Side-chain preferences of a minibinder against an Actinomycetes AB hydrolase

A loop phenylalanine, contacted through both its ring and its backbone, marked the site on the target, an AB hydrolase-1 domain-containing protein from Actinomycetes. All complexes were modelled, and all binding outcomes were predicted from them rather than measured.

Target sequence: MGRWPDLPSPRYLDLGGRRLAYRDFGTGKPVLALHGLFSEGRAFARLAAALPGRRVIAPDQRGHGSSDPAPPYTREGFLSDLVALLDHLGLDRLPVVGHSLGGANAYQLAARRPERVSALVVADVGAVIEADLSFARAWPERAPSREQFLDALGFLGPYLVDGVREHADGWGLACRVEDALAAQDRLNGDHWADWLAVSCPTLLIAGSDSFVLAADHAAEMAAKAPRATLTVLTGGHFVYDDDEAGFAAAVRSFLDATGF

Starting 89-residue binder: SEEEDERLSDEEVREAFKRLFNKLWISVNQLSQLMKVEPPEDKEELMRMLQAAFNGEGSPEFVRILRNIFGEFIARLRRLLRRYLRLER

In silico complex, binder last:
């Protein structure tokens, strides 16, 4: 495998007057990749480069990136968008990789539409989710430079580079903070029923220093799910940045072992 | 190249450290909220908590906060010091 390929241009799906954007990386066996809150599909470009022979389909989920806002940001809404995307692409069943919000979307999709998910990777999100992201209301909407905007995001800046864009009036997120907070509010809660209903092979990836997924909760999730295994990587919540090589290797090895 | 490295004045170094410390302040408050621990009351208390942590006396929760942010902070500090120290040599 040579150099990381150029970022593919976004493609679009019309959902009854609302656009859903996605990027289609590489060729081969398809994989659906789901980003976390405040981010967008291009965050999976490096993973896609590390998965030769696989086609990585990475949507900008509702309200993020190049996709239109879609309030209310219900759990069902996120999942119906994914089903519509798979139908549009003619993809029946495939592995799904998701981080944070995208990890919860991935295991809920696998639980509620098992005929669509052949294997599941969940990166650093629990079956019980409770996050207070209200500090994001203090973020500037725009800043004069990319560096200034990223600095205003605090510790999240380095991890959200792929969710920051140059707009006509300055640098900012490609999502509305209040929409993202509404999505998180609806995500918070107990999702054990969905997690335990997943029937496909499952890899849970946790960061050793994660502020989101506690080690004992990750161990409990893997122990209680019949087809789940747990891999712990060195780093925090953003495992794909904190241990990029380890994350890519874990995903690649898991997908190869499933044969999908 | 052989062009001289830009020297940072004492004022420029001081302003760069202020910006780095402000980012650390923001980051500690964000992680405190996410981890449901009491944030420092002000920047002076943050300094005392940092001092305690470096002396091996920091709370486990605060040390965990630092592990999630300190690598980038140290990397930026190193880049700043290289410019300052090279200009002085």
């Amino acid at each position: 495998m040579g150099r990381w390929p150029d970022l593919p241009s976004p493609r679009y799906l019309d959902l009854g007057g609302r656009r859903l954007a996605y990027r289609d990386f590489g060729t081969g066996k398809p994989v659906l990749a789901l980003h976390g809150l405040f981010s967008e599909g291009r965050a999976f470009a490096r993973l896609a480069a590390a998965l030769p022979g696989r086609r990585v389909i990475a949507p900008d989920q509702r309200g993020h990136g190049s996709s239109d806002p879609a309030p209310p940001y219900t759990r069902e809404g996120f999942l119906s968008d994914l089903v519509a995307l798979l139908d549009h692409l003619g993809l029946d069943r495939l592995p799904v990789v998701g981080h944070s919000l995208g990890g919860a979307n991935a295991y809920q999709l696998a639980a509620r539409r098992p005929e669509r998910v052949s294997a599941l990777v969940v990166a650093d999100v629990g079956a019980v989710i409770e996050a207070d992201l209200s500090f994001a209301r203090a973020w500037p909407e725009r800043a004069p430079s990319r560096e200034q905007f990223l600095d205003a995001l605090g510790f999240l800046g380095p991890y959200l580079v792929d969710g920051v864009r140059e707009h006509a009036d300055g640098w900012g997120l490609a999502c509305r903070v209040e929409d993202a907070l509404a999505a998180q509010d609806r995500l918070n809660g107990d999702h054990w029923a969905d997690w335990l209903a997943v029937s496909c092979p499952t890899l849970l990836i946790a960061g050793s220093d994660s502020f989101v997924l506690a080690a004992d909760h990750a161990a409990e999730m893997a122990a209680k799910a019949p087809r789940a295994t747990l891999t712990v990587l060195t780093g925090g919540h953003f495992v794909y940045d904190d241990d990029e090589a380890g994350f890519a290797a874990a995903v690649r090895s898991f997908l190869d072992a499933t044969g999908f | 190249s052989e062009e001289e490295d830009e020297r940072l004045s004492d004022e420029e170094v001081r302003e760069a450290f202020k910006r780095l410390f402000n980012k650390l302040w923001i980051s500690v408050n964000q992680l405190s909220q996410l981890m449901k621990v009491e944030p420092p009351e002000d920047k002076e208390e943050l300094m005392r908590m940092l001092q305690a942590a470096f002396n091996g006396e920091g709370s486990p929760e605060f040390v965990r906060i630092l592990r999630n942010i300190f690598g980038e902070f140290i990397a930026r500090l190193r880049r700043l010091l290289r410019r300052y120290l090279r200009l002085e040599r």

The binder's second helix lay across this residue, target Phe155, and reached target Phe135 and Phe211, while its fourth helix met target Asp209. Each design was built on the current lead, the best design up to that point.

The first design carried Lys23Val, replacing a second-helix lysine that touched target Asp151 and Gly154 and formed a salt bridge with the aspartate. Modelling suggested better binding, and this design became the current lead. Valine kept both packing contacts, binder Ile26 reached target Gly154, and binder Lys36 paired with target Glu130. A shorter side chain may have let the helix settle, outweighing the lost salt bridge.

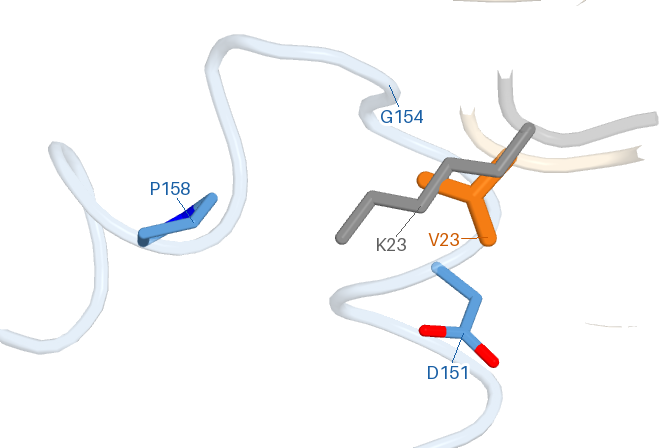
Lys23Val beside target Asp151, Gly154 and Pro158, with the old side chain gray, the new one orange and target residues blue. Here and below, any dashes link polar atoms that lie close in one sampled model; the text counts only contacts that most of the models share.

Leu31Met altered a second-helix leucine resting against target Phe155 and Phe211. The mutation weakened predicted binding. Methionine touched both rings, but binder Gln30 lost its hydrogen bond to the target Phe155 backbone, and the Lys36 salt bridge opened. The flexible chain probably fitted less snugly than branched leucine.

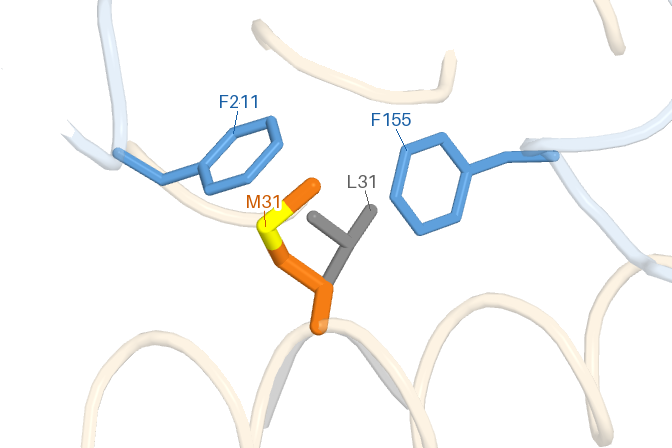
Leu31Met with target Phe155 and Phe211.

Leu31Phe placed a ring at the same position. Relative to the current lead, it lowered predicted affinity. Phenylalanine met target Leu156 and Phe211, but it no longer packed against target Phe155, nor did binder Gln30 and Leu34. The added bulk may have displaced its neighbours.

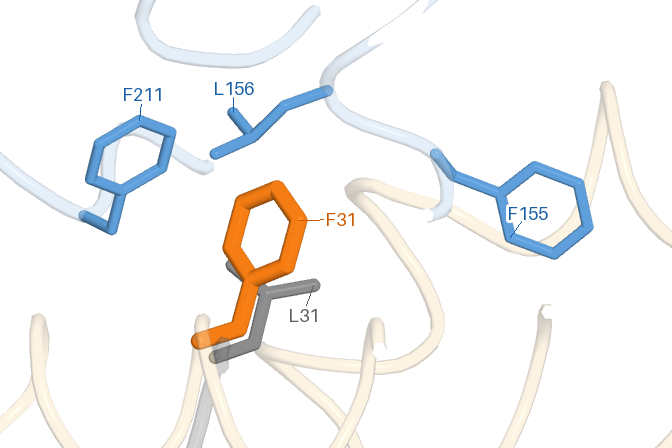
Leu31Phe with target Phe155, Leu156 and Phe211.

Leu31Phe + Leu34Ser also replaced the leucine one turn along, which touched target Phe135, Phe155 and Phe211. The pair gave a large loss of predicted affinity. Binder Phe31 contacted target Phe155 and Phe211, while serine reached only target Phe135. Because Leu31Phe alone cost less, the lost hydrophobic packing at position 34 probably deepened the decline.

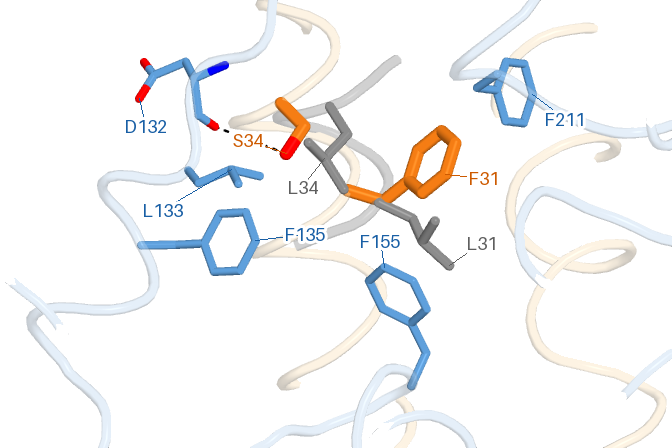
Leu31Phe + Leu34Ser with target Phe135, Phe155 and Phe211.

Asn68Tyr changed a fourth-helix asparagine that hydrogen-bonded to the target Asp209 backbone and touched target Phe211. Computed affinity stood below that of the current lead. Tyrosine contacted target Phe155, Asp209, Phe211 and Gly236 and bonded to the target His237 backbone. These gains apparently did not repay the loss of the original hydrogen bond and of binder Leu34's contact with target Phe211.

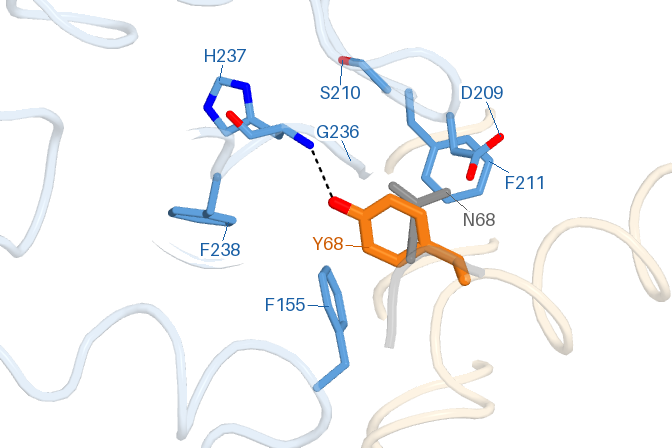
Asn68Tyr with target Phe155, Asp209, Phe211 and His237.

Arg67Gln replaced the adjacent arginine, which lay against target Asp209 and formed a salt bridge with it. The change was predicted to help binding and was carried forward. Glutamine kept the packing, while binder Arg19 paired with target Asp151, binder Asn68 bonded to the target Phe211 backbone, and the backbone of binder Phe70 bonded to target Tyr159. The benefit may therefore have been indirect.

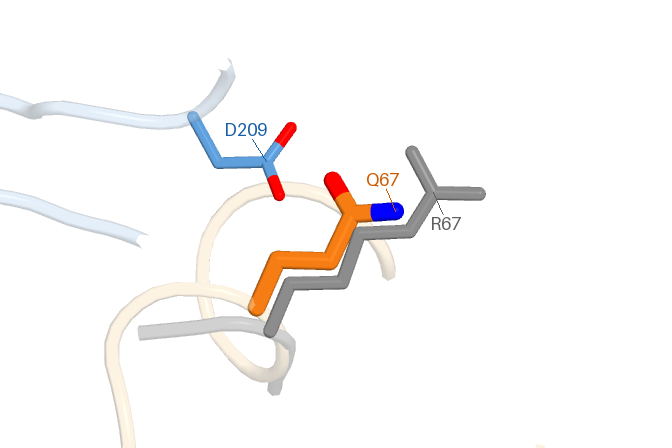
Arg67Gln with target Asp209.

Ser27Tyr enlarged a second-helix serine that sat against target Phe155 and hydrogen-bonded to its backbone. The calculation suggested far poorer binding. The binder could not be placed reliably, perhaps because so close an approach left no room for a ring.

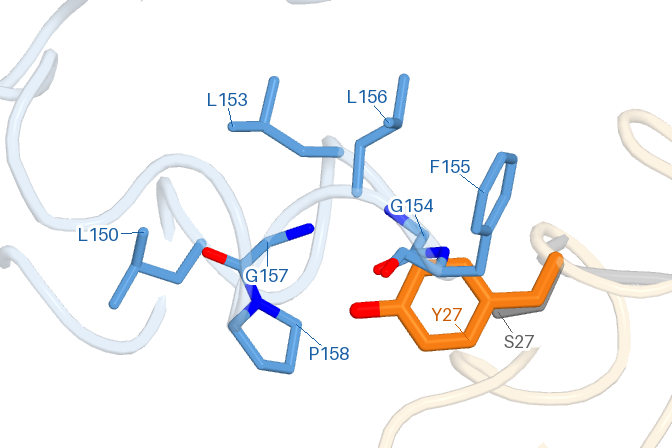
Ser27Tyr, overlaid on the earlier design's pose, with target Gly154, Phe155 and Leu156.

Gln33Tyr + Leu34His replaced a second-helix glutamine hydrogen-bonded to target Asp132 and Ser134, along with the leucine among the target phenylalanines. Together they greatly weakened modelled binding. Tyrosine bonded to target Ser134 but merely rested against Asp132 and Phe135, while histidine touched target Ala131 and Phe211, leaving the other rings. Lost hydrogen bonds, lost hydrophobic packing or both could have been responsible.

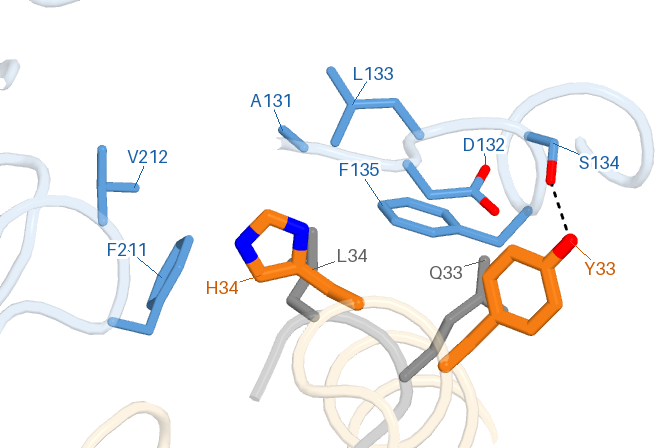
Gln33Tyr + Leu34His with target Asp132, Ser134, Phe135 and Phe211.

Ser27Asp put a carboxylate in place of the hydroxyl bonded to the target Phe155 backbone. Measured against the current lead, it sharply lowered expected affinity. No dependable pose emerged. Aspartate is larger than serine and, when charged, cannot donate a side-chain hydrogen bond, and either property might have mattered.

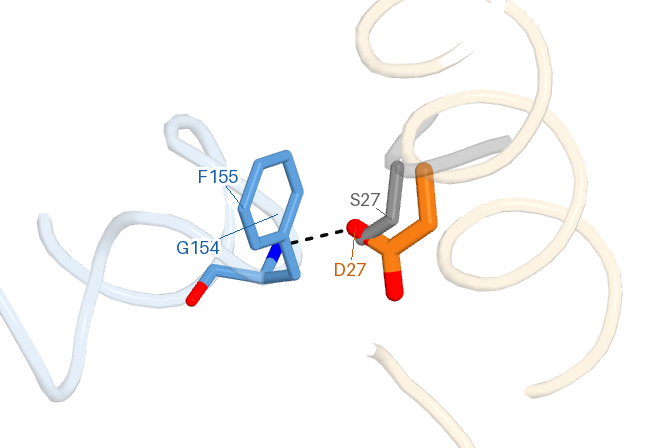
Ser27Asp with target Gly154 and Phe155.

Ile26Glu + Gln33Phe changed the second-helix isoleucine lying on target Gly154 and the glutamine bonded to target Asp132 and Ser134. The result was a large predicted affinity loss. Neither new residue held a stable contact, the binder shifted, and its Leu31 and Met35 left target Phe211. Each mutation plausibly mismatched the local polarity, but their effects could not be separated.

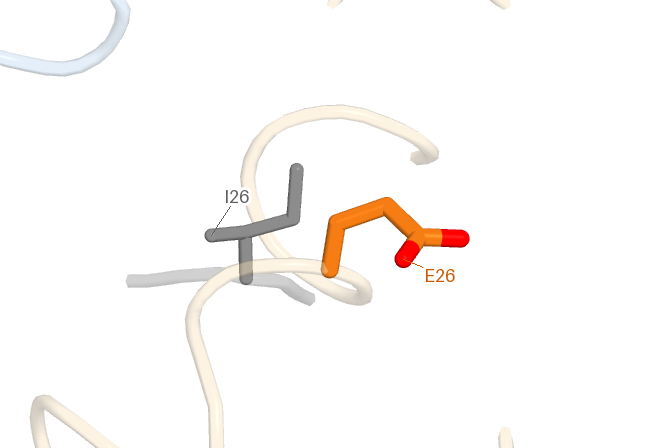
Ile26Glu, with the old binder overlaid on the new pose and no target residue near enough to draw.

Ile26Gln alone put a neutral amide in place of the isoleucine on target Gly154. Predicted affinity fell far below that of the current lead. Glutamine bonded to the target Ala152 backbone, but the binder moved, and its Gln67 and Asn68 lost contacts with target Asp209. Nonpolar packing over the glycine may have helped position the whole binder.

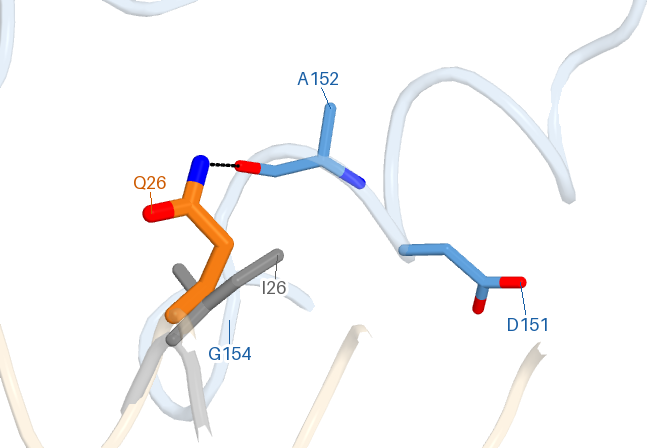
Ile26Gln with target Asp151, Ala152 and Gly154.

Ile69Tyr altered a binder loop residue that only grazed target Phe155 and Tyr159. The change hurt computed binding. Tyrosine bonded to the backbones of target Asp209 and Phe211 and lay against the latter, while binder Gln67 and Met35, respectively, lost their packing on those residues. It seemed to compete with existing contacts.

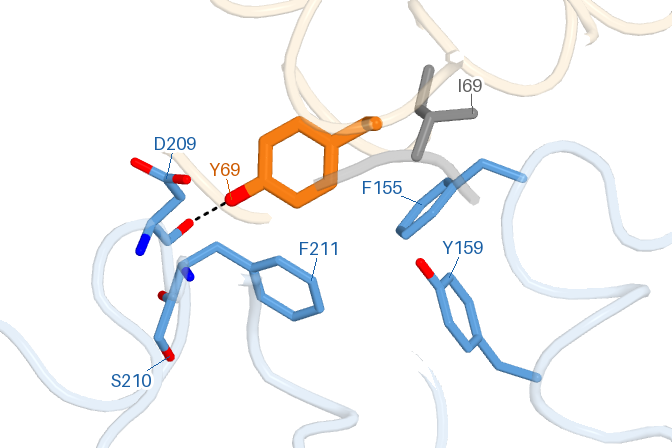
Ile69Tyr with target Phe155, Tyr159, Asp209 and Phe211.

Ser27Asn exchanged the serine bonded to target Phe155 for an uncharged amide. Modelling pointed to much poorer binding. Placement was again uncertain. Since aromatic, acidic and neutral replacements fared alike, excess size was the simplest shared explanation.

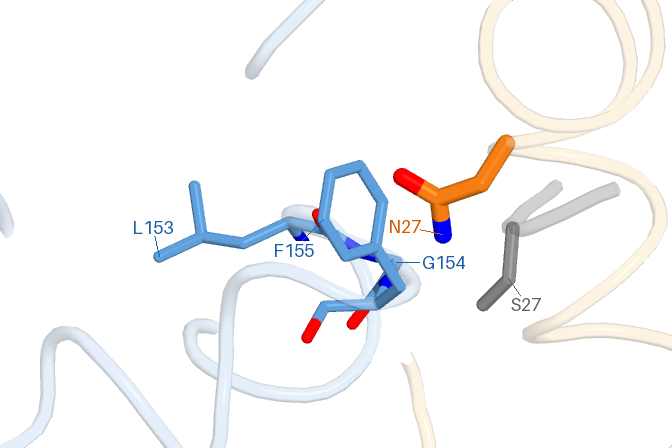
Ser27Asn, overlaid on the earlier design's pose, with target Leu153, Gly154 and Phe155.

Asn68Trp replaced the asparagine now bonded to the backbones of target Asp209 and Phe211. The mutation severely weakened predicted binding. Tryptophan spread over target Phe155, Asp209, Phe211 and Gly236 through Phe238 but made neither bond. As with tyrosine, broader contact appeared a poor substitute for the amide's hydrogen bonds.

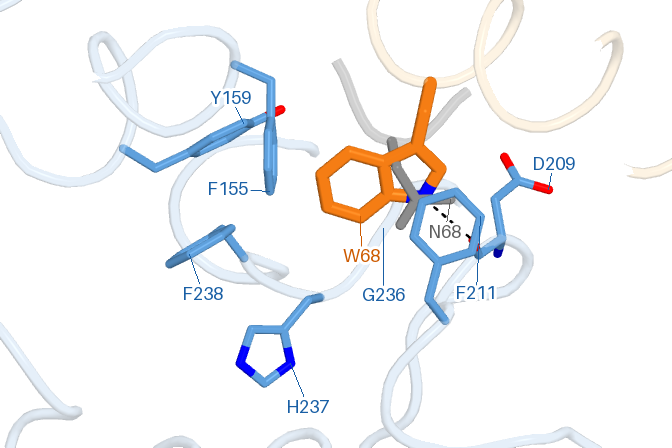
Asn68Trp with target Phe155, Asp209, Phe211, His237 and Phe238.

Phe70Trp enlarged a binder loop residue that lay against target Pro158 and Tyr159 and bonded to the tyrosine through its backbone. Predicted affinity stayed about level with the current lead, which was retained. Tryptophan made no consistent target contact, while binder Ser27, Gln30 and Gln33 gained contacts with target Gly154, Trp139 and Phe135, respectively. The contacts did not clearly explain the even result.

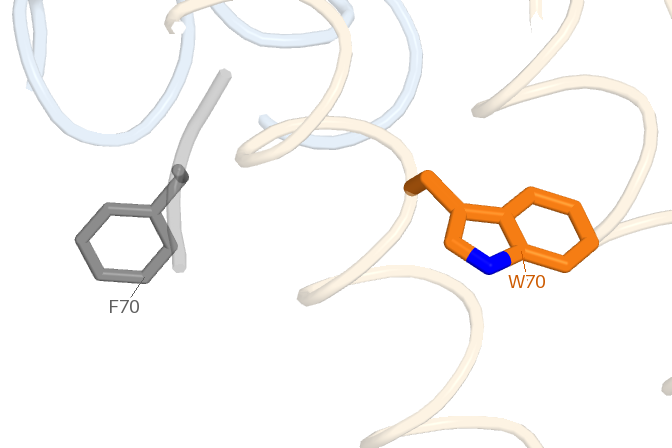
Phe70Trp, with the old binder overlaid on the new pose and no target residue near enough to draw.

Gln67Arg + Phe70Lys reverted the glutamine touching target Asp209 and replaced the ring on target Pro158 and Tyr159. The design gave a predicted affinity gain and became the current lead. Arginine regained its salt bridge, and lysine kept the phenylalanine's contacts while pairing with target Asp241. Only Lys70 distinguished this design from the lower-ranked Lys23Val design, so its new charge pair was the likely benefit.

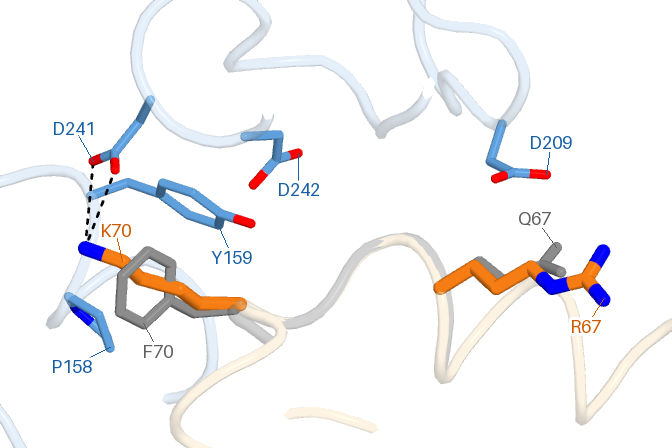
Gln67Arg + Phe70Lys with target Pro158, Tyr159, Asp209 and Asp241.

This design was the best overall. It differed from the start by Lys23Val + Phe70Lys, had a confidently modelled interface, and was predicted to bind far better.

Final binder: SEEEDERLSDEEVREAFKRLFNVLWISVNQLSQLMKVEPPEDKEELMRMLQAAFNGEGSPEFVRILRNIKGEFIARLRRLLRRYLRLER

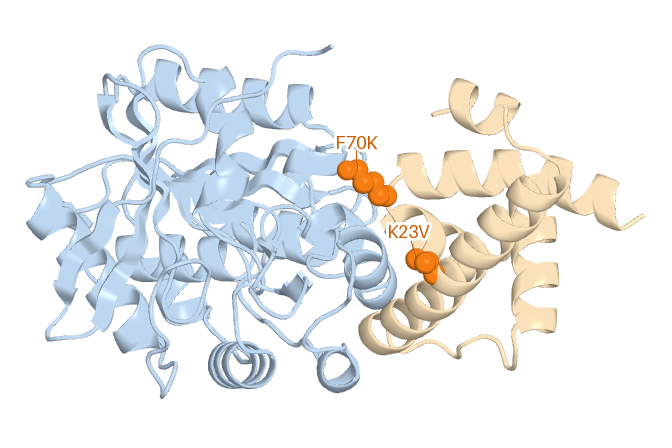
The final complex, with the target pale blue, the binder pale orange, and the side chains from Lys23Val + Phe70Lys as orange spheres.

Overall, the predictions favored a binder helix fitted closely to the target's Phe155 loop. On the binder, this meant a small serine at 27 and a glutamine at 30 (never varied) bonding to the target backbone, nonpolar Val23 and Ile26 over target Gly154, and leucines at 31 and 34 against the target phenylalanines. On the flanks, they favored hydrogen-bonding amides at binder positions 33 and 68 and a lysine at 70 within reach of target Asp241, while position 67 accommodated glutamine or arginine. They disfavored larger residues at 27, polar residues at 26, methionine or phenylalanine at 31, and aromatic rings at 68 or 69, even where those added contacts. Polar residues at 34 and rings at 33 were also disfavored, although these appeared only in paired mutations.